# Fitting a minibinder to a putative pre-16S rRNA nuclease

The binder covers a surface of helices, a strand and neighbouring loops, where nonpolar side chains mix with polar and charged ones. This surface belongs to a putative pre-16S rRNA nuclease from Actinomycetota.

Target sequence: MRAIGLDLGSKRIGVALSTSDGTLATPYEVVQRSGDRQRDHRKIKELAEEAEAEIIVVGLPLHLDGRISESAKKALAESEELRVTTGLPVETYDERLTTVTAQRSLQELNLSPAARKRAIDQVAAAVMLQAWLDRRRTLAAEKTAPEGDDFPQPLPEQDL

The binder has 63 residues and two helices.

Starting sequence: QSAEELLRAWREHMREWLEKMAERIREENGGDEEESEEAAEAAEALYEFLMEAYKKRYKKLLQ

Folding the sequences together gives this model.
């Protein structure tokens, strides 16, 4: 399944694509926000059509405690607009840990905070999309695994 | 087709994209050499981070 991943930033929309077999994510494009959201979404539609994407995945910048931030509310609203304009299914993906992990990779470089943020913003969509692909692969593998071994000590919760 | 071919194509695409990223950052700072080098180092670090994450999760694609 070919997927297109979006990082809905305030100044830029980061765009990533999966390979046609849905195994690897790559950064693909950066769409500069024009000030006209419908124009920006038509550009995303063009990119999705060129890539033959079958689904859009949007990163959700939740608070670390899982509460919905203002940025996440905006991303949810924009995701619905994208679904309408592009005609593609849209899923959201919790990106709390993918951003933190990318920042750790840069710690050794003594970069200014601004330089670090610019670099992370350039690849954020790809990091998020890869995590989404990995989760789908993991869930498919769990379907074939012994179910009882996944939770050797759950708090006494069973199937709800 | 093969896991090796997919990984090579992905690496080539990543290299091309890293060059584009460096150009975007250079344009933003007006050609400032120091900031451009800082951005290139960050890009390479993120490329290696992505590559290591993929290797760890997709061992069969590399073998």
């Amino acid at each position: 399944m070919r997927a297109i991943g979006l990082d809905l930033g305030s100044k830029r929309i980061g765009v990533a694509l999966s390979t046609s077999d849905g195994t690897l994510a790559t950064p693909y494009e950066v769409v500069q926000r024009s000030g006209d959201r419908q124009r920006d979404h038509r550009k995303i539609k063009e990119l999705a059509e060129e890539a033959e994407a079958e689904i859009i995945v949007v990163g959700l910048p939740l608070h670390l405690d899982g509460r919905i931030s203002e940025s996440a509310k905006k991303a949810l609203a924009e995701s619905e607009e994208l679904r309408v304009t592009t005609g593609l299914p849209v899923e959201t993906y919790d990106e709390r840990l993918t951003t933190v992990t990318a920042q750790r990779s840069l710690q050794e470089l003594n970069l200014s905070p601004a330089a670090r943020k610019r670099a992370i913003d350039q690849v954020a969509a790809a990091v998020m999309l890869q995590a989404w692909l990995d989760r789908r692969r993991t869930l498919a593998a769990e379907k074939t695994a012994p179910e009882g071994d996944d939770f050797p000590q759950p708090l006494p919760e069973q199937d709800l | 087709q093969s896991a090796e071919e997919l990984l090579r194509a992905w690496r080539e695409h990543m290299r091309e994209w890293l060059e584009k990223m460096a150009e975007r950052i250079r344009e933003e700072n007006g050609g400032d050499e120091e900031e451009s080098e800082e951005a290139a180092e960050a890009a390479e670090a993120l490329y290696e981070f992505l590559m290591e994450a993929y290797k760890k999760r997709y061992k069969k694609l590399l073998q």

Every structure and binding effect here is computed, not measured. Each variant is built on the best design so far, initially the starting design, and compared with it. Substitutions are always in the binder.

## Variant 1

The starting design has no reliable placement on the target, so its contacts are unknown. Is Trp17Met/Glu38Phe, with one substitution in each helix, bad news for binding?

Result: Yes, predicted binding suffers. The variant cannot be placed reliably either, so no contact explains the loss.

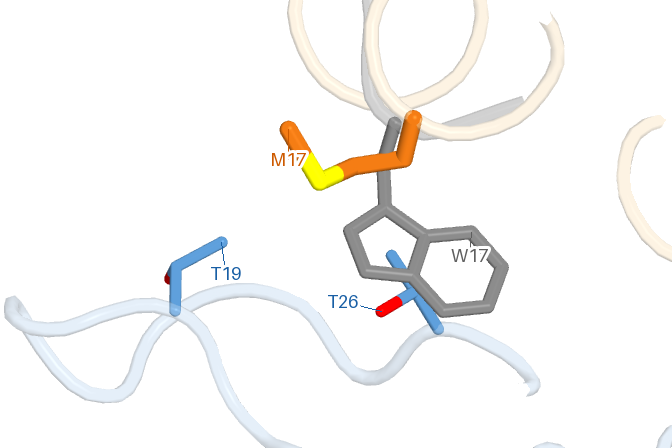
Trp17Met near target Thr19 and Thr26, with the old binder overlaid on the new pose, the old side chain gray, the new one orange and target residues blue. Only one of the repeated predictions is pictured each time, with dashes for its possible hydrogen bonds; only those that persist from model to model count as bonds in the text.

## Variant 2

Is binding impaired by Glu38Gln/Tyr54Val, which removes a charge and an aromatic ring from helix 2?

Result: Yes, it is predicted to be impaired. The binder's position remains uncertain.

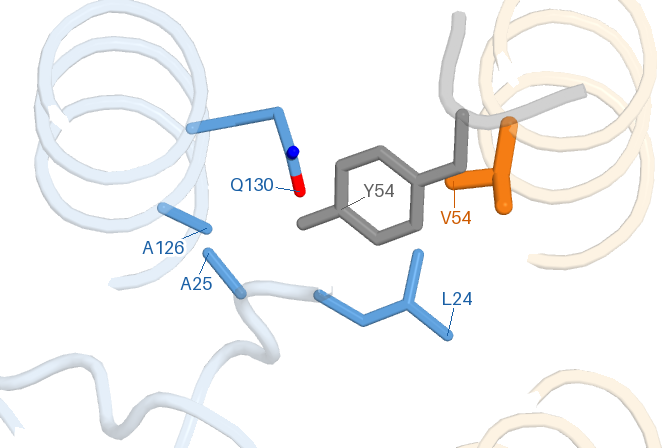
Tyr54Val with target Leu24, Ala25, Ala126 and Gln130.

## Variant 3

If the binder carried Met14Gln/Leu50Lys, giving up a nonpolar side chain in each helix, would binding get stronger?

Result: No, it is expected to weaken. Lost hydrophobic surface may matter, but there is no dependable pose to check.

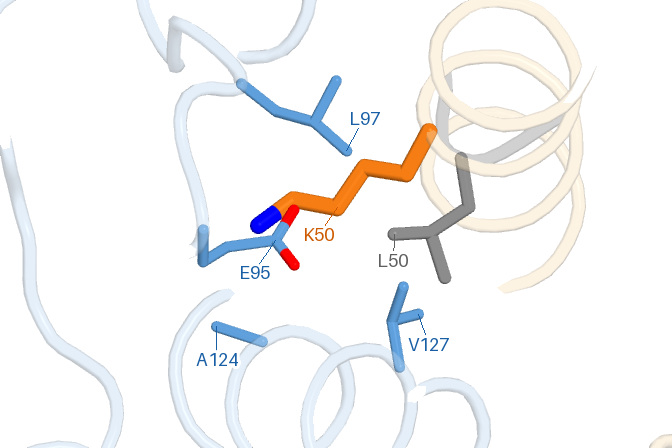
Leu50Lys, with the old binder overlaid on the new pose, near target Glu95, Leu97, Ala124 and Val127.

## Variant 4

Would Glu28His/Leu46Val, removing an acid from helix 1 and shortening a side chain in helix 2, make the binder better?

Result: Probably not; it looks worse in the prediction, and its contacts stay unresolved.

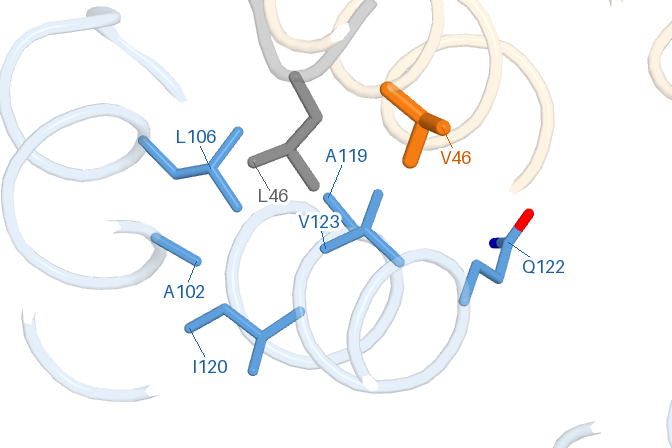
Leu46Val with target Leu106, Ala119, Ile120 and Val123.

## Variant 5

Is Trp17Leu, alone in helix 1, bad news for binding?

Result: Yes, modelled binding suffers. Placement is still uncertain, but both replacements of Trp17 accompany losses, suggesting that its large ring is useful.

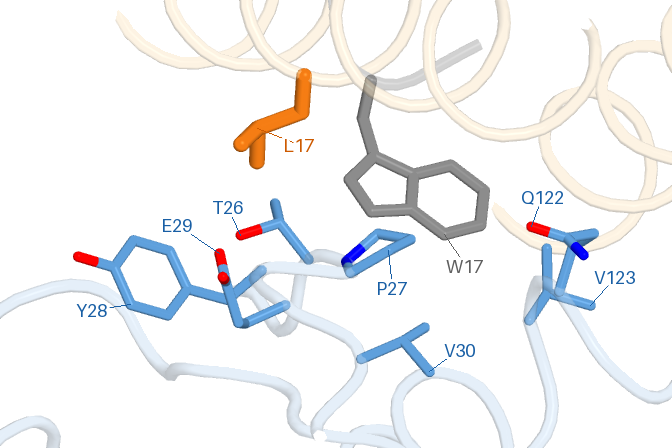
Trp17Leu with target Pro27, Tyr28, Gln122 and Val123.

## Variant 6

Is binding impaired by Glu28Ser, which puts a small, neutral residue in helix 1?

Result: Yes, computed binding is impaired. Glutamate's charge or length may help, though neither design has a trustworthy pose to show how.

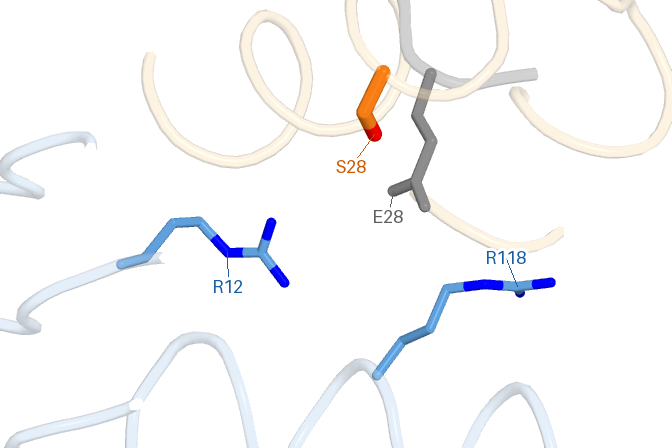
Glu28Ser with target Arg12 and Arg118.

## Variant 7

If helix 2 carried Tyr54Leu/Lys60Glu, losing a ring and reversing a charge, would binding get stronger?

Result: No, it is predicted to weaken. Without a settled placement, the cause is unclear.

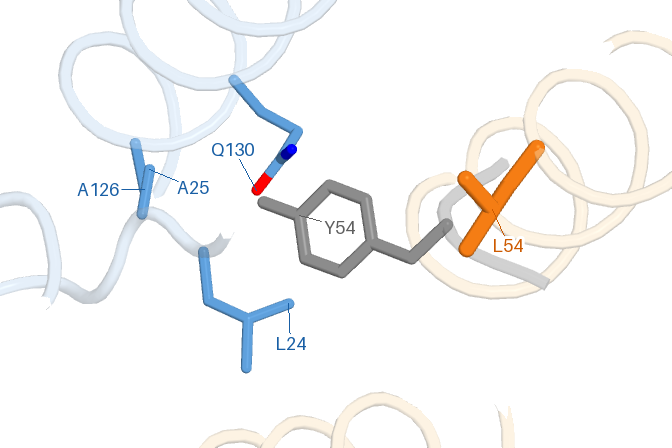
Tyr54Leu with target Leu24, Ala25, Ala126 and Gln130.

## Variant 8

Would Glu35Met/Tyr54Gln, both in helix 2, make the binder better?

Result: Probably not; predicted binding looks worse, with no reliable contacts to explain why.

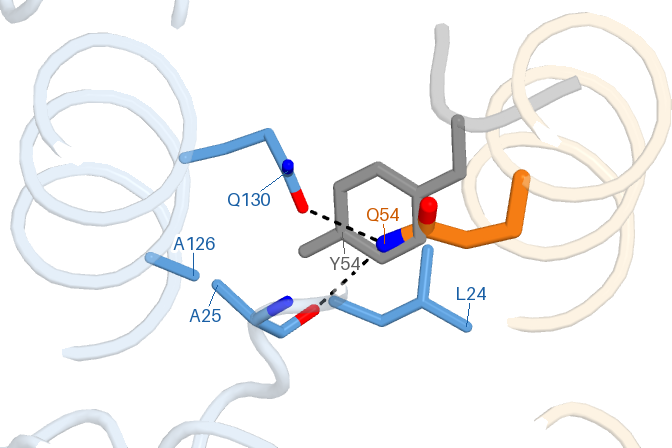
Tyr54Gln with target Leu24, Ala25, Ala126 and Gln130.

## Variant 9

Is Ala53Phe, which adds a bulky ring to helix 2, bad news for binding?

Result: No, good news: predicted binding rises sharply, and the substitution is carried forward. The binder now takes a well-defined position, with Phe53 against target Ala102, Val127 and Gln130. The ring probably anchors it by covering a helical patch that alanine is too small to fill.

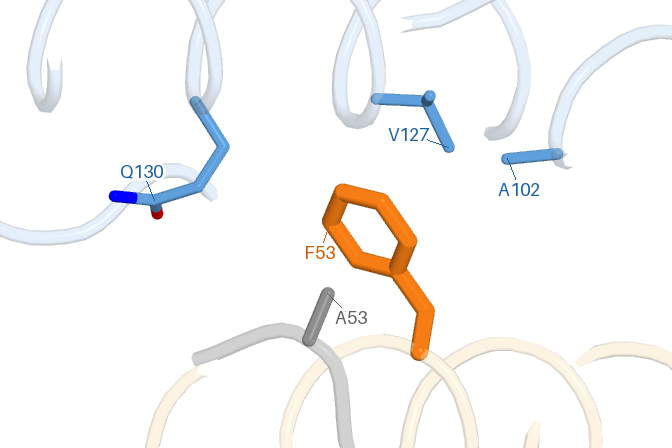
Ala53Phe with target Ala102, Val127 and Gln130.

## Variant 10

In helix 1, binder Met21 rests on target Ala119 and Gln122. Binder Glu28 touches target Ala114 and forms a salt bridge with Lys117. Is binding impaired by Met21Leu/Glu28Trp?

Result: Yes, the predicted impairment is severe, and the binder loses its defined position. Removing the salt bridge could be responsible, as could replacing flexible methionine with branched leucine.

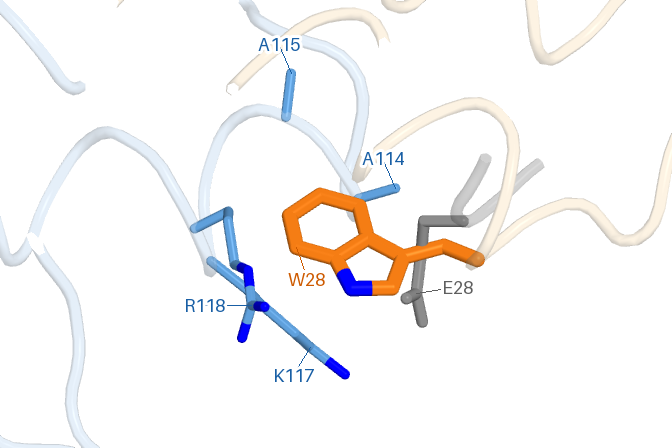
Glu28Trp with target Ala114, Ala115, Lys117 and Arg118.

## Variant 11

Binder His13, in helix 1, grazes target Thr26, while binder Arg57, in helix 2, forms a salt bridge with target Asp134. If the binder carried His13Gln/Arg57Ile, would binding get stronger?

Result: No, it is expected to weaken. Gln13 hydrogen-bonds to target Thr26, Ile57 meets target Gln130, and binder Leu6 gains contact with target Thr23. These additions may not repay the lost charge pair.

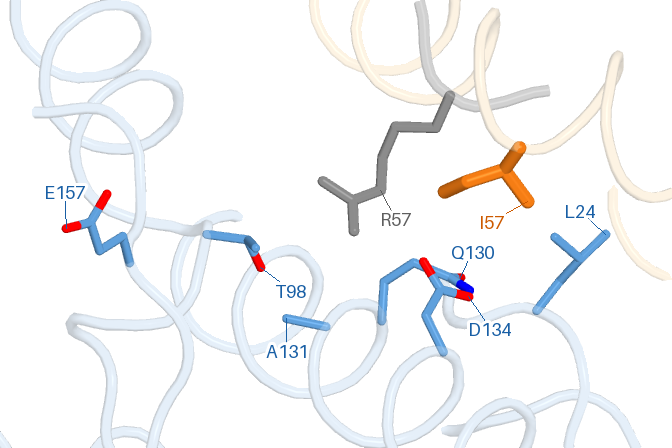
Arg57Ile with target Leu24, Gln130 and Asp134.

## Variant 12

Binder Leu6, in helix 1, lies against target Asp21 and Phe151. Binder Tyr54 hydrogen-bonds to the target's Ala25 backbone and to Gln130, on which it also rests. Would Leu6Thr/Tyr54Asn make the binder better?

Result: Probably, yes; predicted binding improves, and both substitutions are kept. Thr6 touches target Thr19 and hydrogen-bonds to Asp21, while Asn54 only brushes target Leu24 and Gln130. A hydroxyl plausibly suits this polar loop better than leucine does, but neither substitution is tested alone.

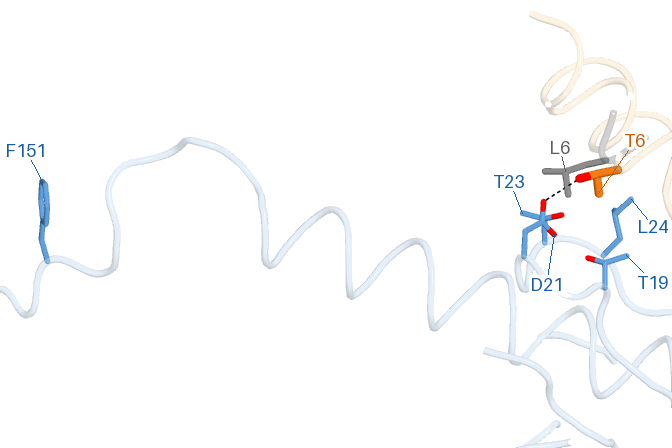
Leu6Thr with target Thr19, Asp21 and Phe151.

## Variant 13

Binder Ile25, in helix 1, contacts target Ala114 and Ala115, and binder Leu50 sits against target Pro27 and Val123. Is Ile25Val/Leu50Pro bad news for binding?

Result: Yes, modelled binding suffers badly, and the placement becomes unreliable. Proline lacks the backbone NH used in helical hydrogen bonds and may distort helix 2. The shorter valine could also cost contact.

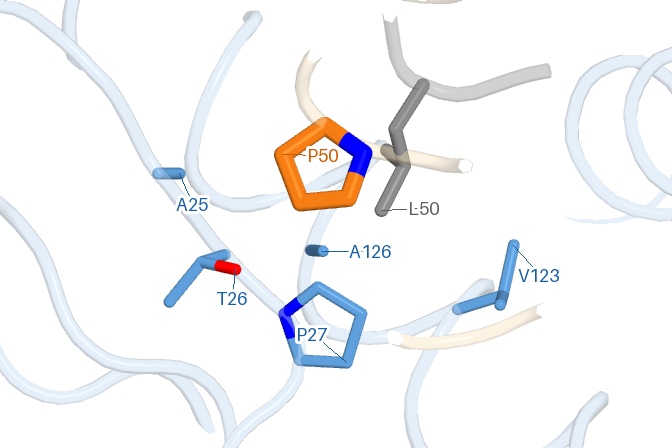
Leu50Pro with target Pro27, Val123 and Ala126.

## Variant 14

Binder Trp10, in helix 1, touches target Thr19 and Leu24 and hydrogen-bonds to the Ala25 backbone. Binder Leu50 still meets target Pro27 and Val123. Is binding impaired by Trp10Phe/Leu50Met?

Result: Not at all; predicted binding is enhanced, and both substitutions are kept. Phe10 lies on target Leu24 and Thr26, without the hydrogen bond. Met50 retains leucine's partners and adds target Ala126, while binder Arg24 loses contact with target Arg118. The smaller ring, methionine's longer reach, or both may improve the fit.

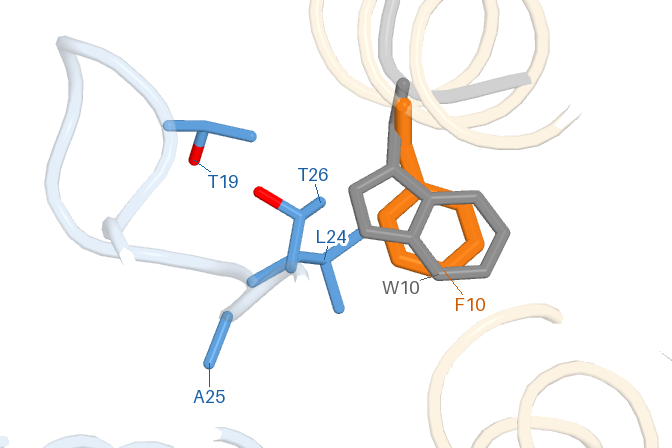
Trp10Phe with target Thr19, Leu24, Ala25 and Thr26.

## Variant 15

Binder Met21 contacts target Ala119 and Gln122, and binder Ala45, in helix 2, skims target Leu109 and Leu111. If the binder carried Met21Trp/Ala45Gly, would binding get stronger?

Result: No, it is predicted to weaken greatly. Trp21 meets target Ala115 and Ala119, and Gly45 just reaches target Leu109. Despite some gains elsewhere, binder Met14, Trp17 and Ile25 lose target Pro27, Ala119 and Ala114, respectively. The bulky ring may displace helix 1, and glycine may destabilize helix 2.

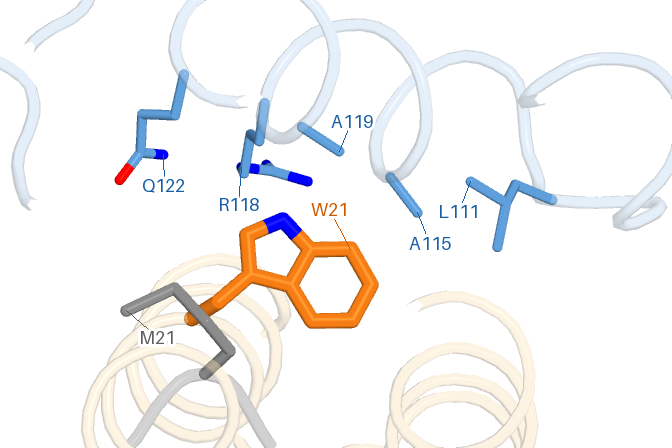
Met21Trp with target Ala115, Ala119 and Gln122.

## Variant 16

Binder Lys20, in helix 1, forms a salt bridge with target Glu29. Binder Ala42, in helix 2, lightly touches target Leu111 and Ala115. Would Lys20Arg/Ala42Phe make the binder better?

Result: Probably not; computed binding looks worse. Arg20 trades the salt bridge for a hydrogen bond to the target's Tyr28 backbone, and Phe42 presses on target Arg116 and Ile120. Binder Trp17 and Glu38 gain contacts, but binder Met21 loses target Gln122, and binder Ile25 and Glu28 lose target Ala114. The added bulk may shift helix 1 from its seat.

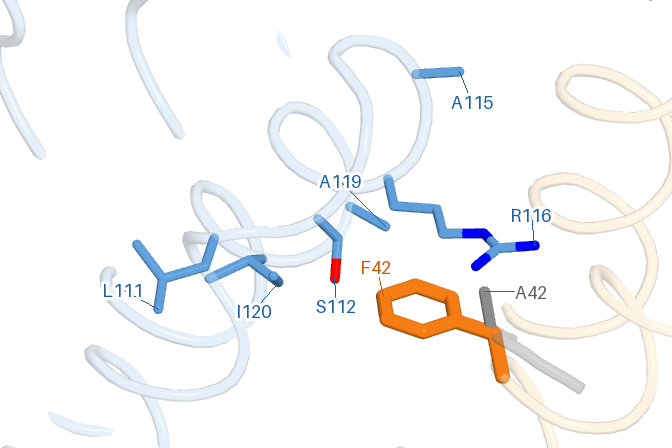
Ala42Phe with target Leu111, Ala115, Arg116 and Ile120.

## Variant 17

Binder Lys59, in helix 2, has no consistent partner on the target. Is Lys59Glu bad news for binding?

Result: No, the news is neutral: predicted binding is about the same, and the substitution is not kept. Glu59 also lacks a lasting contact, which probably explains why the charge reversal matters little.

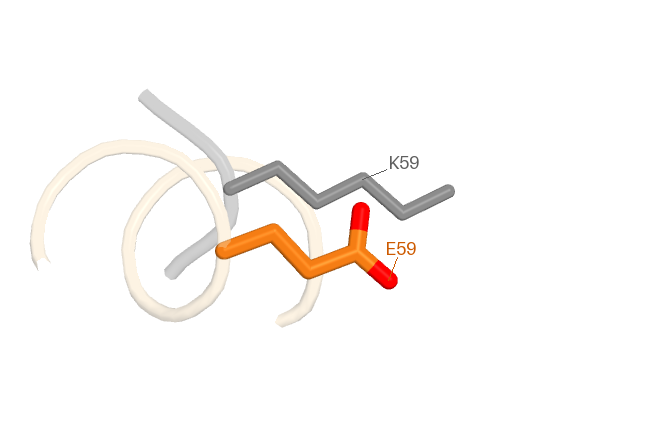
Lys59Glu, with no target residue close enough to draw.

## What this target wants from a binder

The best design overall is variant 14, carrying Leu6Thr/Trp10Phe/Leu50Met/Ala53Phe/Tyr54Asn. It has a confidently modelled interface and is predicted to bind far better than the starting design.

Final sequence: QSAEETLRAFREHMREWLEKMAERIREENGGDEEESEEAAEAAEALYEFMMEFNKKRYKKLLQ

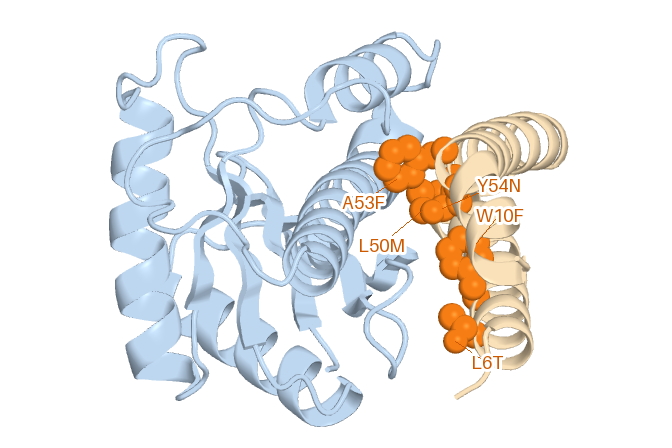
The final complex, with the target pale blue, the binder pale orange and side chains that differ from the start as orange spheres.

The predictions favor a hydrophobic face on helix 2. Phenylalanine at binder position 53, against target Ala102, Val127 and Gln130, is the only substitution shown to help by itself. Beside it, binder Leu46, Phe49 and Met50 gather around target Val123.

On helix 1, they favor the large ring of Trp17, which spans target Pro27, Ala119, Gln122 and Val123, supported by the binder's nonpolar Met14, Met21 and Ile25. They also favor threonine at position 6, by target Asp21, and phenylalanine at 10, on target Leu24 and Thr26, although each arrives with a second substitution.

Around this core, the favored design pairs opposite charges: binder Lys20 and Arg24 with target Glu29, binder Glu28 with target Lys117, and binder Arg57 with target Asp134.

The predictions argue against shrinking binder Trp17 or Glu28. With less certainty, because the substitutions come in pairs, they also discourage proline or glycine within helix 2, polar replacements at 14 and 50, bulky rings at 21 and 42, and trading salt bridges for other contacts.